Changes to an antibody Fv against Paracoccus heat shock protein 15

Target, heat shock protein 15 from Paracoccus: MTDSPDGLRLDKWLFFARVFKSRAIAVERVEGGGVRVNDQPCNKPGKLVRPGDRVVVSAFGQVRALEITALGQRRGPATEAQALYHDLDEPA

Starting Fv, with heavy and light chains each numbered sequentially: VH: EVQLVQSGAEVKKPGSSVKVSCKASGGTFRLSAISWVRQAPGQGLEWMGGIGLLDNDTNYAQKFQGRVTITADESTSTAYMELSSLRSEDTAVYYCARRDYFSTEYGVSWGQGTLVTVSS VL: NFMLTQPHSVSESPGKTVTISCTRSSGSIGIHHVYWYQQRPGSAPTTVIYRNTERPSGVPDRFSGSIDSSSNSASLTISGLKTEDEADYYCQSFDFSIGETVFGGGTKLTVL

Computed backbone of the complex, before any changes:
Amino acid sequence: MTDSPDGLRLDKWLFFARVFKSRAIAVERVEGGGVRVNDQPCNKPGKLVRPGDRVVVSAFGQVRALEITALGQRRGPATEAQALYHDLDEPA
Amino acid sequence: EVQLVQSGAEVKKPGSSVKVSCKASGGTFRLSAISWVRQAPGQGLEWMGGIGLLDNDTNYAQKFQGRVTITADESTSTAYMELSSLRSEDTAVYYCARRDYFSTEYGVSWGQGTLVTVSS
Amino acid sequence: NFMLTQPHSVSESPGKTVTISCTRSSGSIGIHHVYWYQQRPGSAPTTVIYRNTERPSGVPDRFSGSIDSSSNSASLTISGLKTEDEADYYCQSFDFSIGETVFGGGTKLTVL
Repeated sequence: MTDSPDGLRLDKWLFFARVFKSRAIAVERVEGGGVRVNDQPCNKPGKLVRPGDRVVVSAFGQVRALEITALGQRRGPATEAQALYHDLDEPA
Repeated sequence: EVQLVQSGAEVKKPGSSVKVSCKASGGTFRLSAISWVRQAPGQGLEWMGGIGLLDNDTNYAQKFQGRVTITADESTSTAYMELSSLRSEDTAVYYCARRDYFSTEYGVSWGQGTLVTVSS
Repeated sequence: NFMLTQPHSVSESPGKTVTISCTRSSGSIGIHHVYWYQQRPGSAPTTVIYRNTERPSGVPDRFSGSIDSSSNSASLTISGLKTEDEADYYCQSFDFSIGETVFGGGTKLTVL
């Protein structure tokens, strides 16, 4: 499953956003129960995500919450990856 | 308001173990992570490990790998850190720190600290 | 594995501005990774900056955080210094992308 105007696979988005250093790690964490999308558990790495979706990621004994702002087309440098999300810990 | 209350001070002999608790209130426990950080007398803060409470995923600093175990009990909103094979250099104040992904107050909340003294 | 280096101490007079640096030894300082903590003697740390630049509720706006990618460092700036700001300050990097959490060595701020 590749880039689509309607969504991007969760595992690819996590990789493009540099949440994880590899797509394989993103797949493992999603399948292992470490990810929620819009407050619902998600164990499907191919789940399509879209701008506006909220993603909570548990990995490495830590938690990170993100709002997707763009899907991206590749895993670019850090500044490009930053443009794909906003970190959440602000009021909703 | 997020608050973290830790168990009381302990005096231990070398070679034994200590288990420190950290009871959380406020926020949503499962949507947070708990880190354990220690501070030896006159020294800085040292990260020991953490647990993501969504799936109890743990990570430990290499220095403590094999000696530290971090666990949590969602039903009591309590995290635990157990350090085994204690040595005199493990004398320190042990802190828990909590990070909630929807908290707007402080980003990271700290427990009051637990002094563990290891002496013969 | 990386290190965060802070000056051992800084001092400045009340009403003035101080900046405490936090330099990462290898890899990028990153975005949204840096936290700053204040610790008064005998007390637990408290958070004054999270995610590089954000202030928790109740932290005065005279505390600010910044990132300088060219020097691979973060900074805590305290303006309008008050005697109550005298404390130890620690930076921390929470680098989720590589699974590393590191504290700086701490900086003792003396006011006056």

All structures and binding effects described here were predicted by computation, and none was measured.

Mutant 1. Heavy D57K and light R51L were made in the starting design, the first reference. Heavy D57 had hydrogen-bonded to the backbone of target F60 and G61, and light R51 had formed a salt bridge with target D89. The pair was computed to be strongly unfavorable and was dropped. No reliable binding mode emerged, plausibly because lysine cannot accept those hydrogen bonds and leucine cannot pair with an acid.

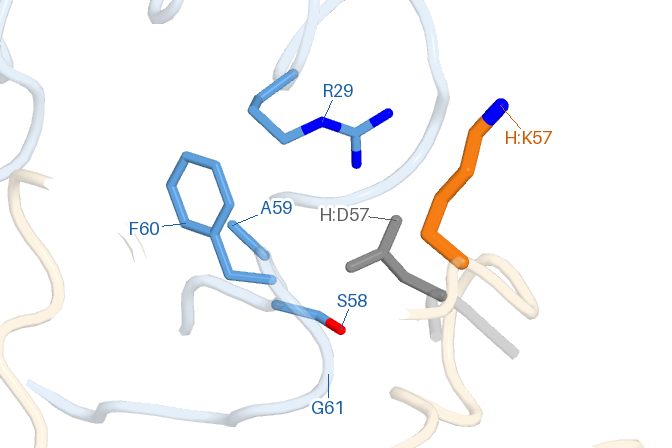
Heavy D57K beside target A59, F60 and G61, with the old side chain gray, the new one orange and target residues blue. Throughout, dashed lines are the polar contacts of just the one model drawn; the description keeps to bonds found in a majority of the models.

Mutant 2. Heavy D55G was paired with light F96Y. Heavy D55 had salt-bridged target R29 and hydrogen-bonded to S58, while light F96 had rested against target V19, F20, V57, A59, Q62 and R64. Computed to be favorable, this mutant became the reference. The backbones of heavy G55 and G52 now bonded to target S58, and heavy L54 reached target V56 and V57. Light Y96 only grazed target R64, and hydrogen bonds from heavy S35 and I51 were lost. Glycine may have let CDR-H2 settle against the target strand, though neither change was isolated.

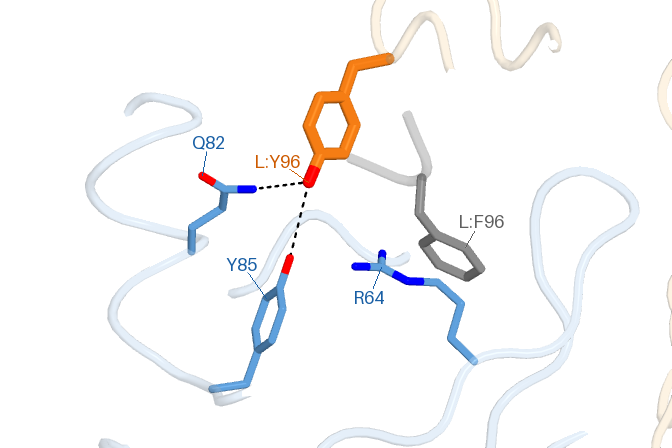
Light F96Y with target R64, Q82 and Y85.

Mutant 3. The changes were heavy D57E and light I31K. Heavy D57 had touched target R29 and the stretch from S58 to G61, whereas light I31 had no lasting contact. The result was computed to be unfavorable, so the reference stood. Heavy E57 kept the bonds to the target F60 and G61 backbone but lost the one to S58, and heavy L54 and G55 rearranged their contacts. The longer acid perhaps displaced the loop.

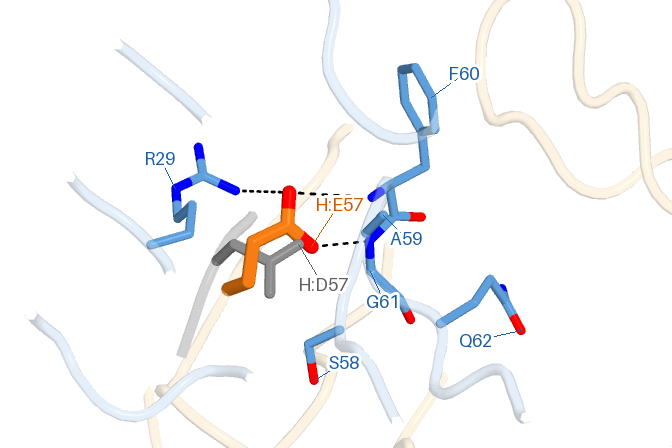
Heavy D57E near target R29, S58, F60 and G61.

Mutant 4. Heavy R30Y, G50E and L54D were combined with light R51S. Heavy R30 had bonded to the target G33 backbone, heavy G50 had brushed target G61, and heavy L54 had covered target G34, R36 and V56 to S58. Light R51 had paired with target D89. This set was computed to be highly unfavorable and was discarded. The complex could not be placed with confidence, possibly because a charge replaced a well-packed leucine and a salt bridge was removed.

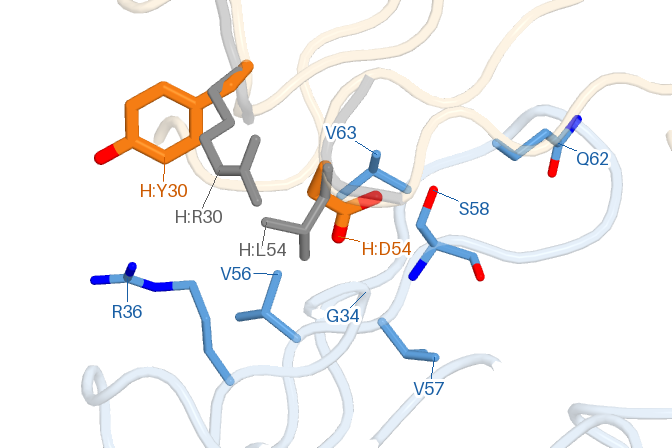
Heavy L54D and R30Y with target G34, R36, V56 and S58.

Mutant 5. Heavy N59Y and light Y96L replaced residues that had, respectively, leaned on target F60 and skimmed target R64. Together they were computed to be very unfavorable, and neither was kept. No dependable complex was predicted. Tyrosine may have been too bulky beside target F60, but the earlier contacts did not settle the cause.

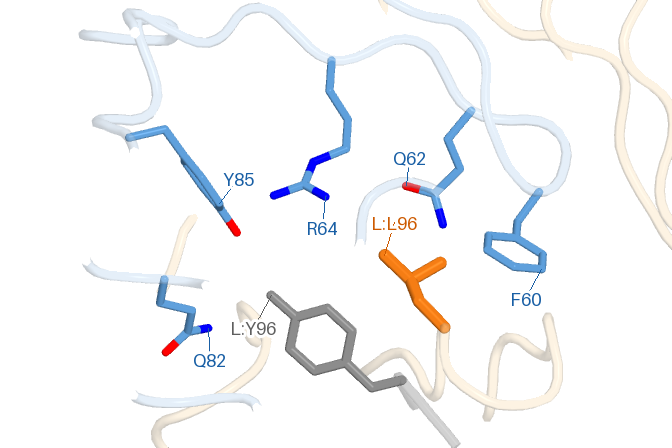
Light Y96L near target F60, Q62 and R64.

Mutant 6. Heavy G55D was made with light I31K. The glycine backbone had bonded to target S58, and the isoleucine had lacked a steady partner. The combination was computed to be unfavorable and was set aside. Heavy D55 regained its salt bridge to target R29, and light K31 bonded to target Q82, but heavy G52 and D57 lost their hydrogen bonds to target S58. As in mutant 2, the fit around S58 seemed to matter more than that salt bridge.

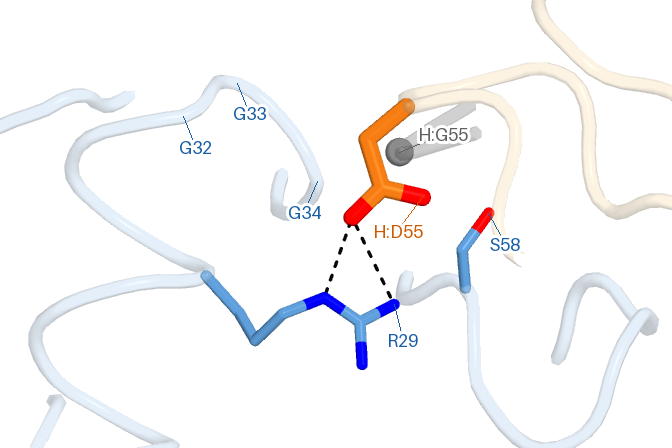
Heavy G55D beside target R29, G34 and S58.

Mutant 7. Heavy A33V enlarged a residue lying against target Q62, and light H32W altered one with no persistent contact. The effect was computed to be strongly unfavorable, leaving the reference in place. The Fv found no convincing position. Branched valine might have crowded target Q62, or tryptophan might have obstructed the light chain's approach.

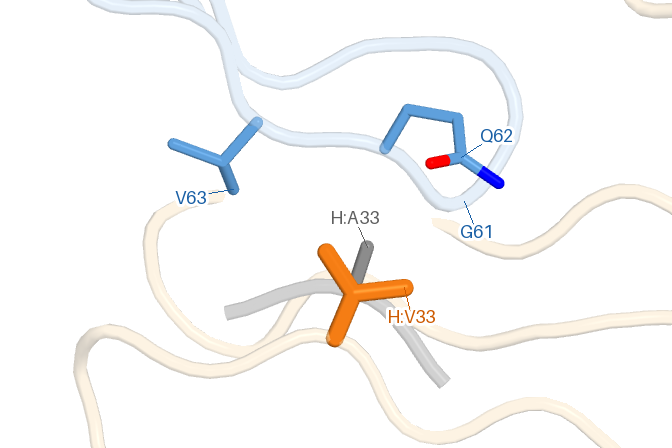
Heavy A33V with target G61, Q62 and V63.

Mutant 8. Heavy I51T and Y101N accompanied light I31S and H33F. Heavy I51 had grazed target G61, and heavy Y101 had lain across target V56, V63 and A65. Light H33 had touched target D89 and E90, while light I31 had no regular partner. These changes were computed to be markedly unfavorable and were not retained. The binding geometry was uncertain, but small, polar asparagine was probably a poor match for the valine and alanine patch.

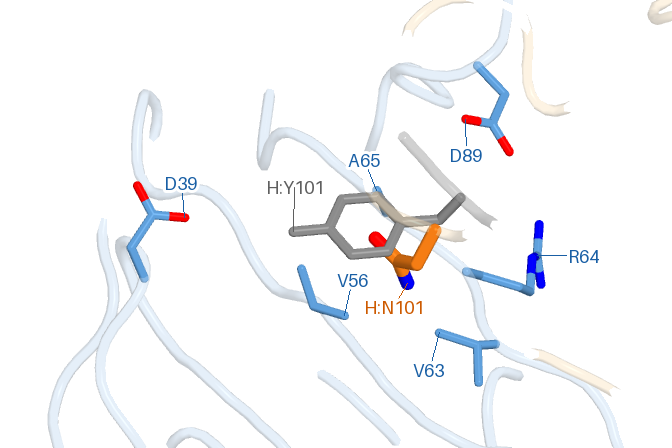
Heavy Y101N near target V56, V63 and A65.

Mutant 9. Heavy R30S and Y101I were joined by light I31K and H32Y. Heavy R30 had bonded to the target G33 backbone, and heavy Y101 had covered target V56, V63 and A65. Neither light residue had held a stable contact. The set was computed to be favorable and became the reference. Heavy I101 packed against target V56, V63 and R64, heavy S30 made no steady contact, and light K31 and Y32 both brushed target Q82. Heavy I51 and L54 gained backbone bonds to target G61 and S58, respectively, although heavy G55 lost its bond and L54 some packing. Isoleucine plausibly suited the nonpolar patch, but its share could not be separated.

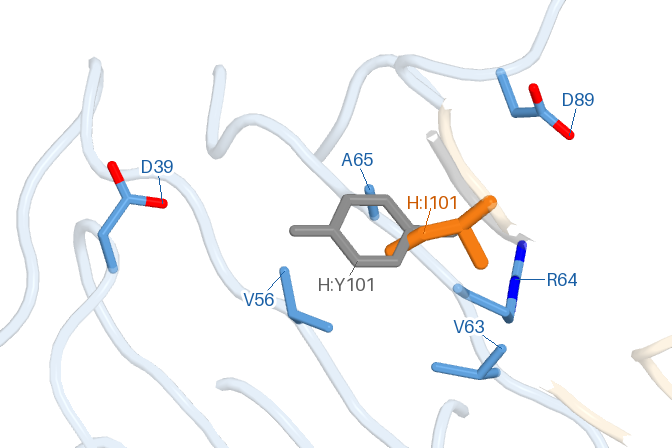
Heavy Y101I near target V56, V63, R64 and A65.

Mutant 10. This mutant carried heavy G55D, I101Y and T104R, plus light T101S. Heavy G55 had skimmed target G32 to G34, and heavy I101 had sat on target V56, V63 and R64. Heavy T104 had no lasting partner, and light T101 had just reached target Q62. Computed to be strongly unfavorable, the set was dropped. Heavy D55 bonded to target S58 and heavy Y101 to target R54, while heavy R104 and light S101 made no steady contact. Heavy D57 lost its packing against target S58 and A59, again suggesting that aspartate at heavy 55 disturbed the loop.

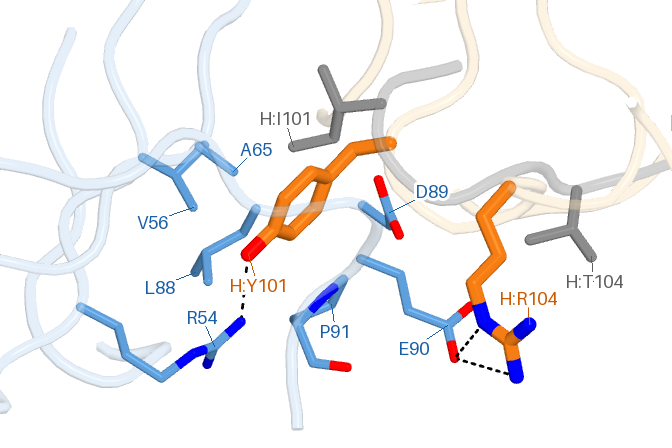
Heavy I101Y and T104R with target R54, V56, A65 and E90.

Mutant 11. Heavy L54Q and R99M were made together. The leucine had nestled against target G34, V35, R36 and V56. The arginine had bonded to the target V63 backbone and salt-bridged D89. The pair was computed to be highly unfavorable, and the reference stayed. No trustworthy arrangement resulted, perhaps because glutamine made a packing site polar while methionine removed a complementary charge.

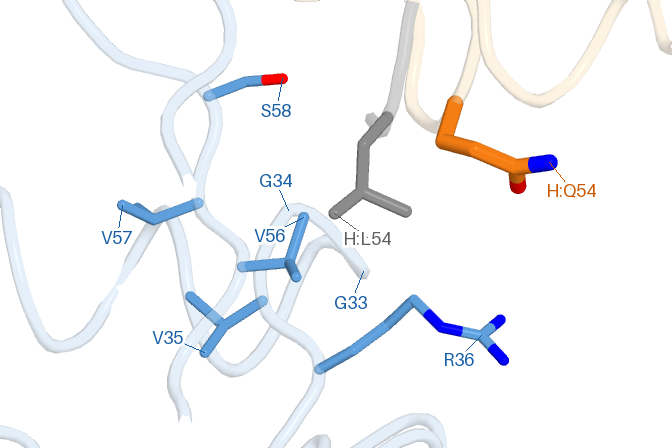
Heavy L54Q beside target G34, V35, R36 and V56.

Mutant 12. Heavy L31W and G52L came with light F94L and G99T. Heavy L31 had rested on target R36, and heavy G52 had shared a backbone hydrogen bond with target G61. Light F94 had lain against target Q62, and light G99 had grazed target F60. The outcome was computed to be very unfavorable, and nothing was carried forward. Placement was unreliable, with crowding a possible cause, especially where leucine replaced a glycine close to the target backbone.

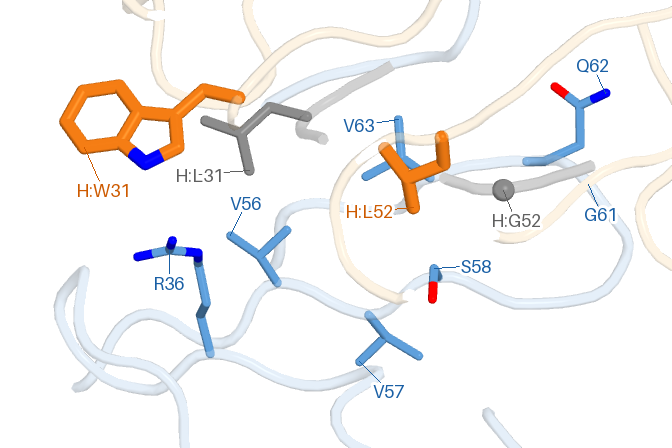
Heavy G52L and L31W with target R36, S58 and G61.

Mutant 13. Heavy L31K, D57E and I101E were tried with light F94R. Heavy L31 had touched target R36, heavy I101 the patch around target V63, and light F94 target Q62. Heavy D57 had paired with target R29 and bonded to the F60 and G61 backbone. The mutant was computed to be markedly unfavorable and was discarded. It gave no well-defined complex. Lysine may have been repelled by target R36, and glutamate was probably costly to bury against valines.

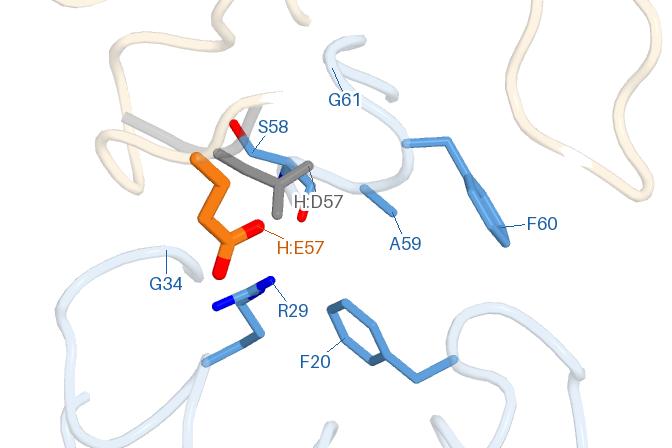
Heavy D57E with target R29, S58, A59, F60 and G61.

Mutant 14. Heavy G52Y and R99Y introduced aromatic rings where glycine had bonded to target G61 and arginine to target V63 and D89. They were computed to be strongly unfavorable and were not kept. The new contacts could not be assigned reliably. Likely explanations were a lack of room at heavy 52 and the missing positive charge at heavy 99.

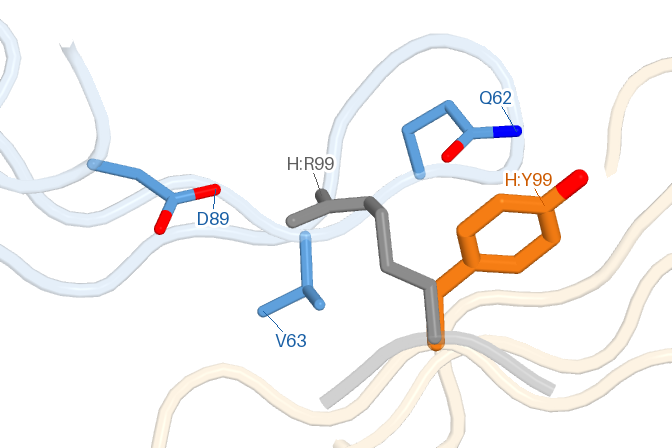
Heavy R99Y near target Q62, V63 and D89.

Mutant 15. Heavy L31D replaced the leucine on target R36, and light Y32A shortened a residue that had lightly touched target Q82. This pairing was computed to be highly unfavorable, so the reference was unchanged. No credible binding mode appeared, even though aspartate could in principle pair with arginine. Nonpolar packing along target R36 may have mattered more, though the lost tyrosine could also have contributed.

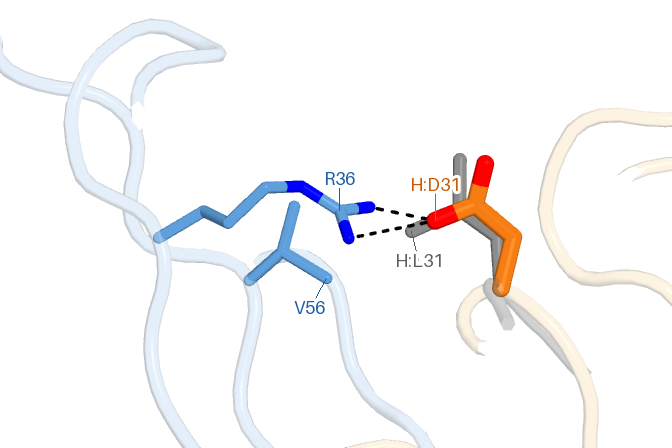
Heavy L31D beside target R36 and V56.

Mutant 16. Light H33N and F94N exchanged rings for amides. Light H33 had bonded to the target D89 backbone and lain along D89 to P91, while light F94 had pressed on target Q62. The changes were computed to be favorable, and both were kept. Light N33 preserved the backbone bond without the packing, light N94 only brushed target Q62, and heavy N59 gained a bond to the target F60 backbone. The smaller side chains perhaps let the heavy chain seat better, though their own contacts did not explain the gain.

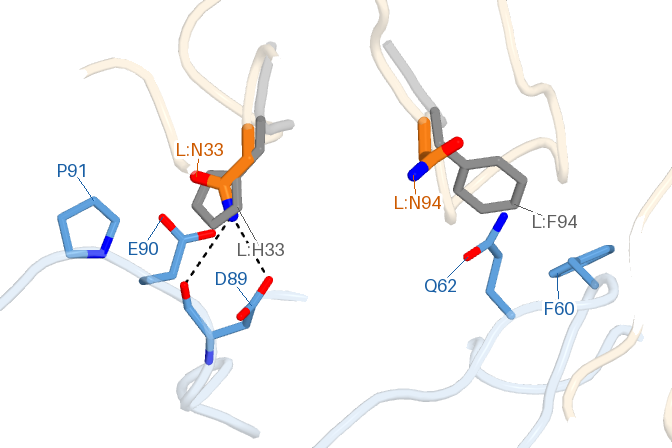
Light H33N and F94N with target F60, Q62, D89, E90 and P91.

Mutant 16 was the best design overall and was computed to be far more favorable than the start. It carried heavy R30S, D55G and Y101I, and light I31K, H32Y, H33N, F94N and F96Y, and its interface was predicted with confidence.

Final Fv: VH: EVQLVQSGAEVKKPGSSVKVSCKASGGTFSLSAISWVRQAPGQGLEWMGGIGLLGNDTNYAQKFQGRVTITADESTSTAYMELSSLRSEDTAVYYCARRDIFSTEYGVSWGQGTLVTVSS VL: NFMLTQPHSVSESPGKTVTISCTRSSGSIGKYNVYWYQQRPGSAPTTVIYRNTERPSGVPDRFSGSIDSSSNSASLTISGLKTEDEADYYCQSNDYSIGETVFGGGTKLTVL

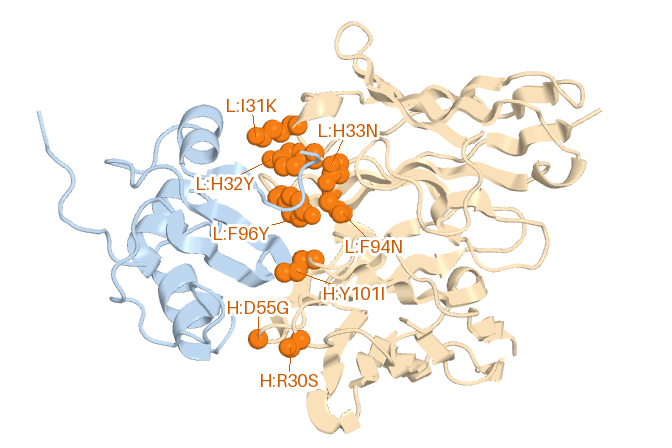
The whole final complex, with the target pale blue, the binder pale orange and side chains that differ from the start as orange spheres.

The predictions favored a heavy CDR-H2 fitted closely against target S58 to G61. That meant glycine at heavy 52 and 55, a short acid at heavy 57 to meet target R29 and the F60 and G61 backbone, and asparagine at heavy 59 beside target F60. They also favored nonpolar side chains on the target strands: heavy L54 against target G34 to R36 and V56, heavy I101 and F102 across target V56, V63 and A65, and a small heavy A33 beside target Q62.

Around target D89, the preferred design kept positive charge from heavy R99 and light R51, with light N33 bonding to the backbone. Light K31 and Y32 supplied hydrogen bonds to target Q82, and light Y96 rested on target Q62 and R64. Rings were dispensable at light 33 and 94.

The predictions argued against bulk at heavy 52, aspartate at heavy 55, a longer or positive residue at heavy 57, polar or charged replacements at heavy 31, 54 and 101, and loss of either arginine facing target D89. Because every mutant combined changes, these preferences for single positions remained inferences.